The starting design is a 118-residue nanobody directed at a lipoyl-binding domain-containing protein from Bacillales.

Target: MFEELITSPYNGVVQQVLVKEHVRIYEWEPLFMIKNDNGELLPVKVGVSGEIQSLEVQEGDNVIPGMVLAYVKEELVVSACD

Starting design: QVQLVESGGGLVQAGGSLRLSCAASGSIFSIYQTGWYRQAPGKQRDFLAVITKKGYTEYADSVKGRFTISRDNAKNTAYLQMNSLKVEDTAVYYCAARVSSSSASVYWGQGTQVTVSS

Modelled complex:
Amino acid sequence: MFEELITSPYNGVVQQVLVKEHVRIYEWEPLFMIKNDNGELLPVKVGVSGEIQSLEVQEGDNVIPGMVLAYVKEELVVSACD
Amino acid sequence: QVQLVESGGGLVQAGGSLRLSCAASGSIFSIYQTGWYRQAPGKQRDFLAVITKKGYTEYADSVKGRFTISRDNAKNTAYLQMNSLKVEDTAVYYCAARVSSSSASVYWGQGTQVTVSS
């Protein structure tokens, strides 16, 4: 059982946090919206499904590339959906 | 209100090692995470490594296996152990941290020069 790190690919400000601790996420769903230095609103998405274990940022926080936004426990058992 | 100061830079021969320190001071409740970056002349600042409060780490591919990030929470200090240094590692090294204070923000250090000679 491993936690995966969700990091920001952008320099900017967390405009929205679209998830909460202990909620399930699905691959490619937007998790955060970052407003970059140019004023563009960019989504953070990941290619994994799982559960948010902890949320390391909140709306209004400054972030830079490589900064951790959340920890995710990756979902390993697809058959649980059946 | 929060300052980061890098130290440990200097001149070293290729194949050598250096240990950089990033000391944080000021009104700090918690350091959520610390990252190391570098910038060579005429180039953009590159991400190298990050360590979180829980001790999880991530590395850029270019330094994976040679550099190790660590932190000492009691001293509010993060470290970058750099082994097997190459001439292309020559750059100004910066630390950055996301700190919980009265106003959560990202703070940068002033940088420390690392020069690797052949």
């Amino acid at each position: 059982m491993f936690e995966e790190l969700i990091t920001s690919p952008y320099n900017g400000v967390v405009q929205q946090v679209l998830v909460k601790e202990h909620v399930r996420i699905y691959e490619w769903e937007p998790l955060f919206m970052i407003k970059n230095d140019n004023g563009e609103l960019l989504p953070v998405k990941v290619g994994v499904s799982g559960e948010i274990q902890s949320l390391e940022v909140q709306e209004g926080d400054n972030v830079i590339p490589g900064m951790v936004l959340a920890y995710v426990k990756e979902e390993l058992v697809v058959s649980a959906c059946d | 209100q929060v300052q980061l100061v890098e130290s440990g830079g200097g001149l070293v021969q290729a194949g050598g090692s250096l240990r950089l320190s990033c000391a944080a001071s000021g009104s700090i409740f918690s350091i959520y995470q610390t990252g190391w970056y570098r910038q060579a002349p005429g180039k953009q600042r590159d991400f190298l490594a990050v360590i979180t409060k829980k001790g999880y780490t991530e590395y850029a591919d270019s330094v994976k296996g040679r550099f190790t990030i660590s932190r000492d929470n009691a001293k509010n200090t993060a470290y970058l152990q750099m082994n097997s240094l190459k001439v292309e590692d020559t750059a100004v090294y910066y630390c950055a941290a996301r700190v919980s204070s009265s106003s959560a923000s990202v703070y940068w250090g002033q940088g420390t020069q690392v020069t690797v000679s052949s």

Numbering is sequential along each chain, not an antibody scheme. Structures and binding effects are all model predictions, and experiments might disagree.

The nanobody's framework residues Y37, F47 and W108 cover the target's I64–G66 loop. Q33 in CDR1 hydrogen-bonds to the target's V68 backbone, CDR2 reaches target V68 and Y71, and CDR3 lies along target D61–M67. All swaps are in the binder.

The first mutant is T52->I/A104->F. T52 touches target V68 and hydrogen-bonds to Y71, while A104 grazes target D61. The pair is predicted to be harmful and is dropped. No reliable binding pose emerges, so neither the lost hydroxyl nor the added bulk can be singled out.

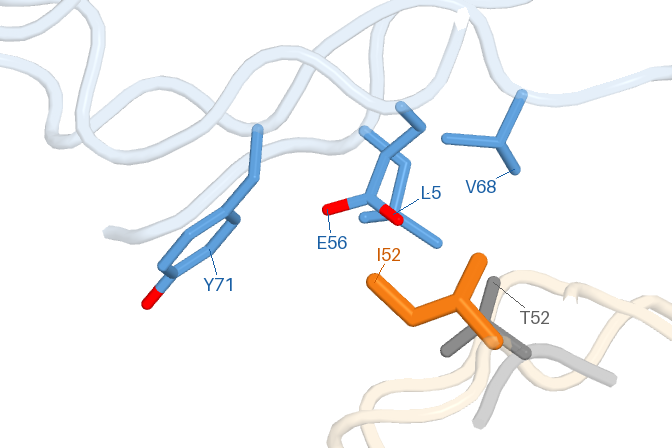
T52->I near target V68 and Y71, with the old side chain gray, the new one orange and target residues blue. Throughout, dashed lines are the polar contacts of just the one model drawn; some don't hold up in repeat predictions, and the text doesn't count them.

In R98->L/V106->S, the outgoing arginine forms a salt bridge with target D61, bonds to the E56 backbone and touches M67; the valine contacts target N62, I64 and M67. Predicted binding is about unchanged, and the starting design stays. L98 retains M67, and S106 hydrogen-bonds to the N62 backbone, suggesting that the salt bridge is replaceable.

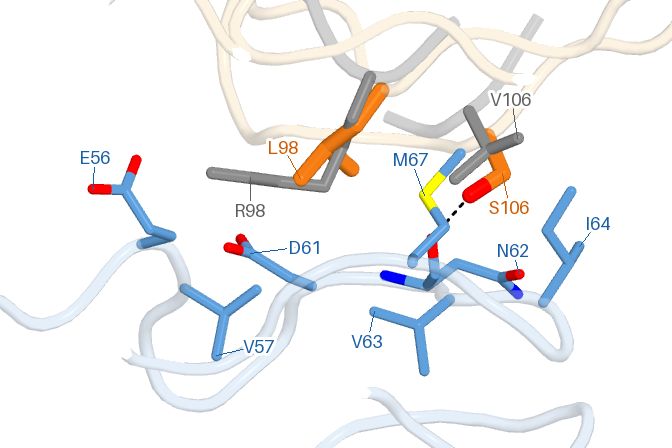
R98->L/V106->S near target D61, N62, I64 and M67.

Y56->F/R98->L replaces the same arginine and a tyrosine resting against target Y71. The calculation favors this mutant, which becomes the best design so far. F56 reaches target L5 and E56 as well as Y71, L98 meets M67, and V106 gains target V63. Less polar side chains may suit these largely hydrophobic patches.

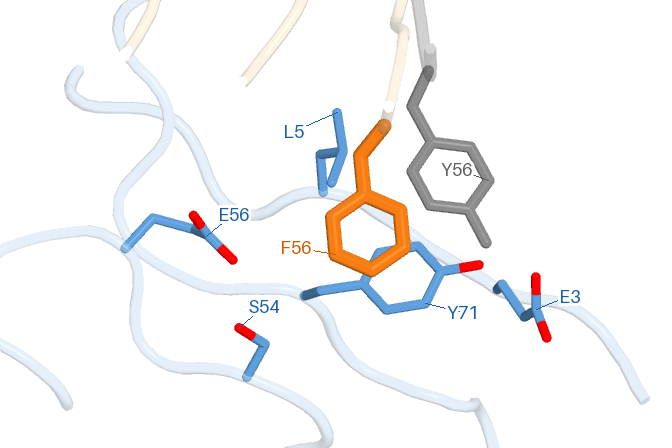
Y56->F near target L5, E56 and Y71.

S30->R/S105->P alters a serine with no lasting target contact and another that brushes target N62. Binding is predicted to weaken greatly, and both swaps are discarded. The mutant has no dependable pose. Proline may distort CDR3, but such sparse original contacts do not explain the loss.

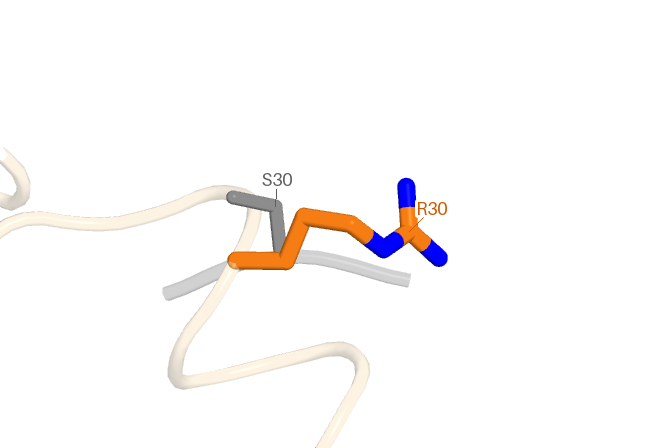
S30->R, with the mutant overlaid on the earlier design's pose and no target residue close enough to draw.

V50->I/A97->V enlarges a valine lying against target V68 and an alanine just reaching target M67. The calculation disfavors the pair, so it is left behind. Its placement is uncertain; there may be little spare room at one or both positions.

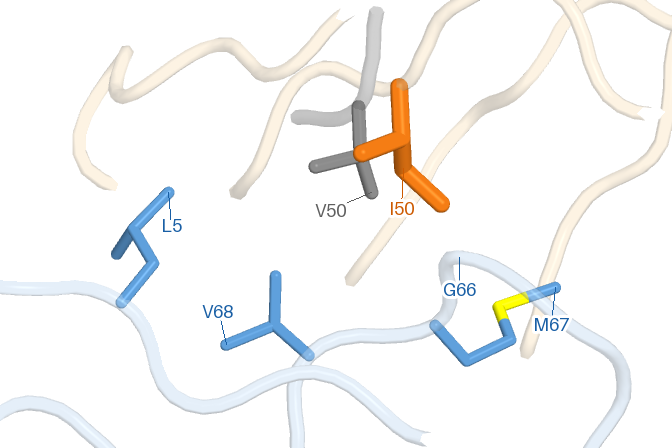
V50->I near target L5, M67 and V68.

Next, E58->V/S100->L replaces a glutamate touching target L5 and a serine with no steady contact. The change is predicted to be harmless, but without a gain it is not kept. V58 adds target T7, while L100 stays unengaged. Lost contacts with target V68, D61 and V63 may offset the addition.

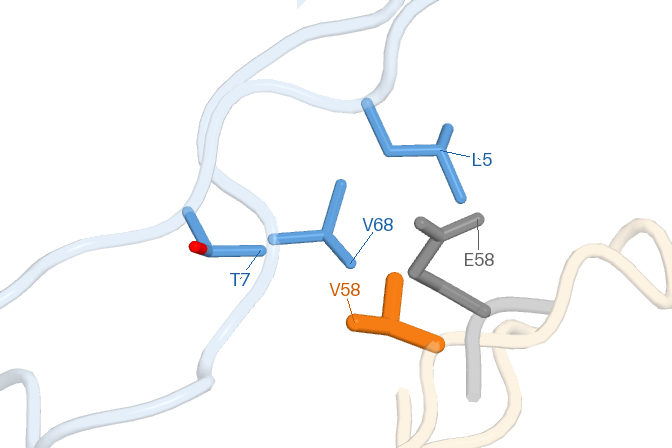
E58->V near target L5, T7 and V68.

A97->R/L98->P changes neighbors that meet target M67, the alanine only lightly. This mutant is strongly disfavored by the calculation and set aside. It cannot be placed with confidence, possibly because a bulky charge or a backbone-restricting proline disrupts the base of CDR3.

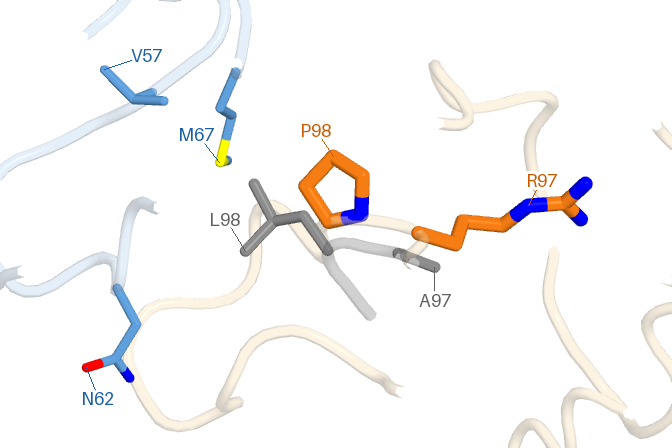
A97->R/L98->P near target V57, N62 and M67.

In F56->L/S103->P, the phenylalanine contacts target L5, E56 and Y71, and the serine has no regular partner. The swaps are predicted to be helpful and are carried forward. L56 keeps L5 and Y71, P103 settles against target G60, and A104 gains a backbone hydrogen bond to target N62. Proline may hold CDR3 in a suitable shape, although its effect is not isolated.

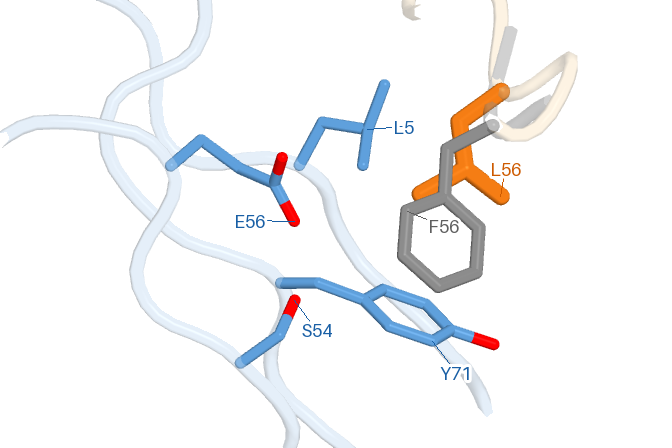
F56->L near target L5, E56 and Y71.

E58->D/A96->L involves only faint contacts, E58 with target L5 and A96 with target I64 and M67. A large predicted loss of binding rules the mutant out. D58 remains peripheral, while L96 presses on I64. Binder V106 loses I64, Q33 loses M67, and the A104 backbone bond to N62 disappears, suggesting that leucine crowds out existing contacts.

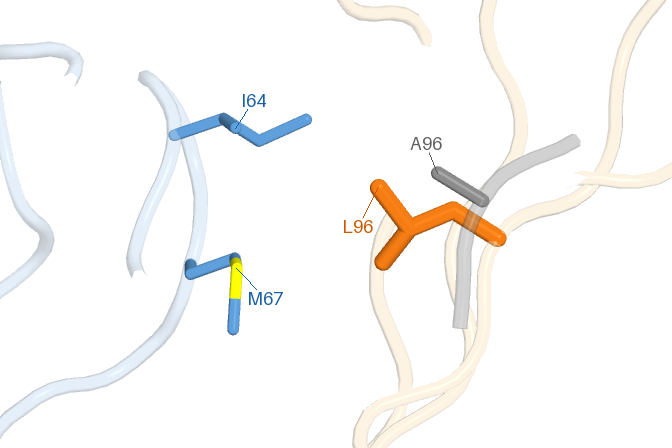
A96->L near target I64 and M67.

L98->M/S105->L replaces the leucine against target M67 and the serine skimming target N62. This pair is predicted to strengthen binding and gives the best design so far. M98 reaches target V57 as well as M67, whereas L105 still only skims N62. Methionine's longer, flexible chain is the likelier contributor.

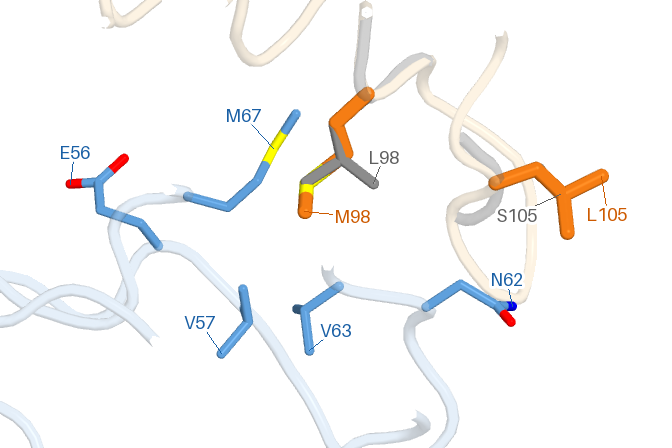
L98->M/S105->L near target V57, N62 and M67.

Q33->S/M98->N shortens that methionine and the glutamine that contacts target M67 and V68 and bonds to the V68 backbone. The calculation strongly disfavors the mutant, and it is dropped. S33 hardly reaches V68, and N98 keeps only M67. The nanobody shifts, taking V50 and T52 off V68 and breaking K54's salt bridge with target E56. The shorter side chains probably anchor it poorly.

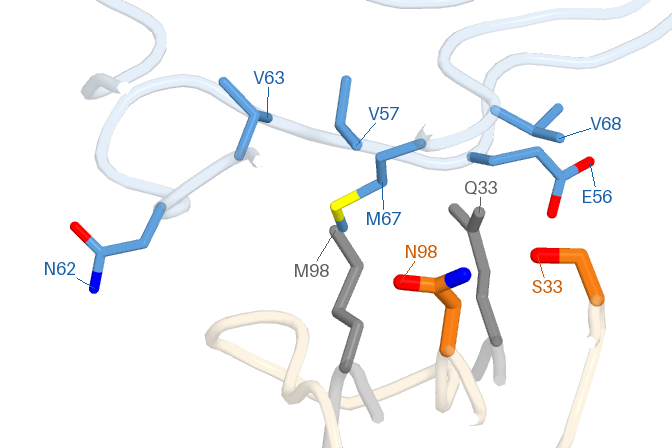
Q33->S/M98->N near target V57, M67 and V68.

Y32->L/V99->I/S100->R changes residues without steady target contacts. Together the swaps are predicted to be helpful, and all are retained. L32 and I99 remain unengaged, but R100 forms a salt bridge with target D61. This plausibly explains the gain, restoring the charge pairing once supplied by R98 while leaving M98 in place.

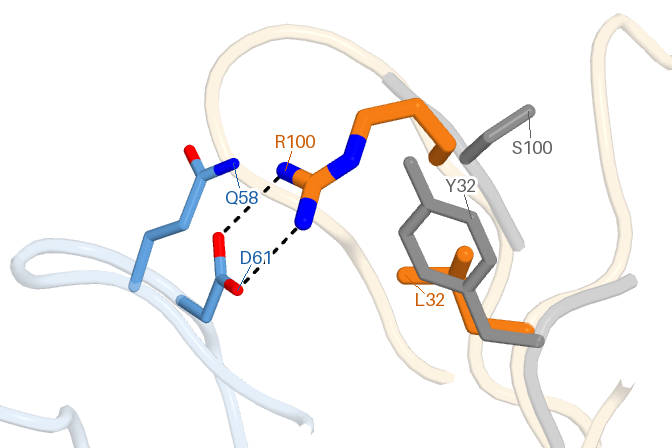
Y32->L/S100->R, with target Q58 and D61.

In L56->G/P103->I/V106->L, the original residues contact target L5 and Y71, G60, and N62 and I64, respectively. Predicted binding weakens sharply, so the mutant is not adopted. G56 makes a backbone hydrogen bond to Y71, I103 only brushes G60–N62, and L106 keeps just I64. New hydrogen bonds from CDR2 apparently cannot compensate for the looser packing.

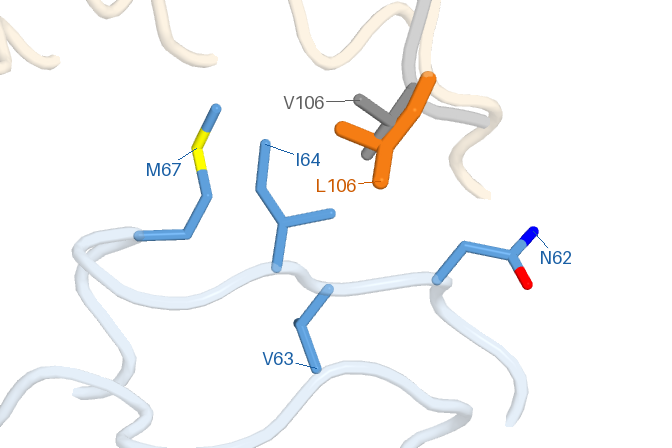
V106->L near target N62, I64 and M67.

L56->H/M98->L/V106->S again alters positions 56 and 106, plus the methionine now touching target V57, V63 and M67. The combination is predicted to be very harmful and is discarded. H56 bonds to Y71 but loses L5, L98 keeps only M67, and S106 bonds to the N62 backbone but loses I64. Since L98 and S106 were tolerated earlier, the cost may reflect histidine, the loss of methionine's reach, or accumulated packing losses.

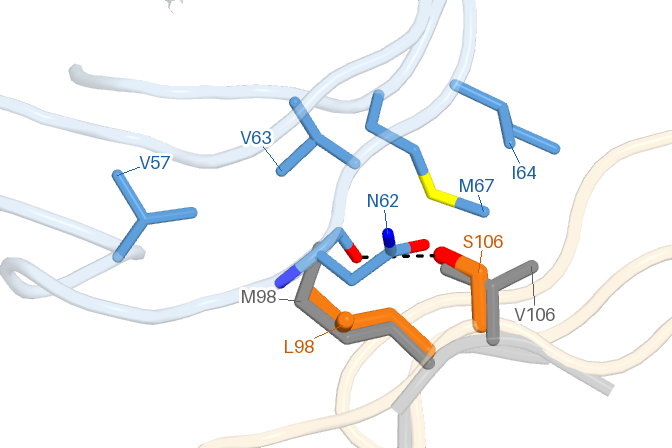
M98->L/V106->S near target V57, N62, I64 and M67.

G35->N/A104->Y replaces a glycine grazing target M67 and the alanine whose backbone bonds to target D61 and N62. The calculation disfavors this mutant, and it is not kept. N35 bonds to the target's G66 backbone, and Y104 touches D61 and M67 but loses the backbone bonds. The binder shifts, with V50 and T52 leaving V68 and M98 leaving V57, perhaps to accommodate the ring.

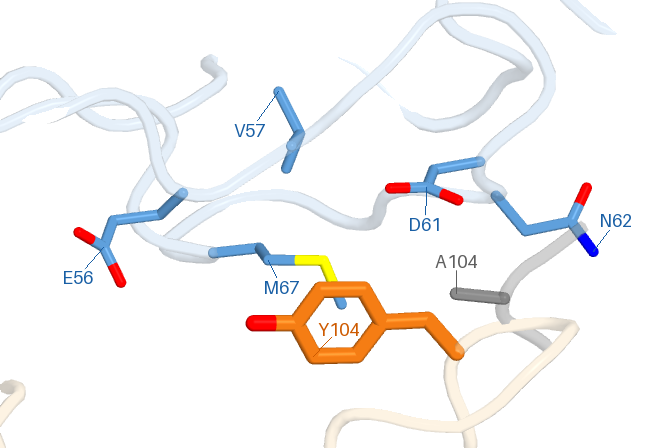
A104->Y near target D61, N62 and M67.

G35->L/T57->E changes the same glycine and a threonine at the edge of target L5. Predicted binding hardly changes, so the best design so far stands. L35 lies against target G66 and M67, E57 stays marginal, and M98 loses target V63. Position 35 seems to accept bulk without clear benefit.

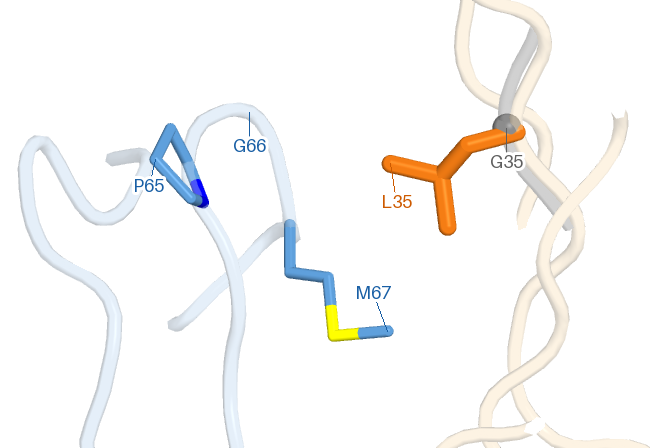
G35->L near target P65, G66 and M67.

The best design overall carries Y32->L/Y56->L/R98->M/V99->I/S100->R/S103->P/S105->L. It has a confidently modelled interface and is predicted to bind far better than the start.

Final design: QVQLVESGGGLVQAGGSLRLSCAASGSIFSILQTGWYRQAPGKQRDFLAVITKKGLTEYADSVKGRFTISRDNAKNTAYLQMNSLKVEDTAVYYCAAMIRSSPALVYWGQGTQVTVSS

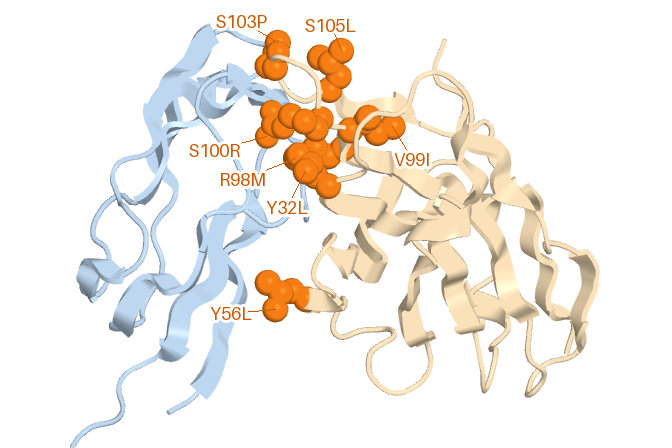
The final complex, with the target pale blue, the binder pale orange and side chains that differ from the start as orange spheres.

For this target, the predictions favor hydrophobic packing bordered by specific polar contacts. Binder Y37, F47, V106 and W108 cover the region around target I64–G66, while V50 and T52 meet V68 and Q33 reaches its backbone. Position 56 suits a nonpolar side chain against target L5 and Y71, and position 98 a long, flexible one spanning V57, V63 and M67. Arginine at 100 pairs with target D61, and P103 and a small A104 lay CDR3 along G60–N62. Although swaps were only assessed in combination, the predictions discourage enlarging positions 96, 97 and 104, shortening 33 or 98, placing proline at 98 or 105, and giving up several packing contacts in exchange for hydrogen bonds.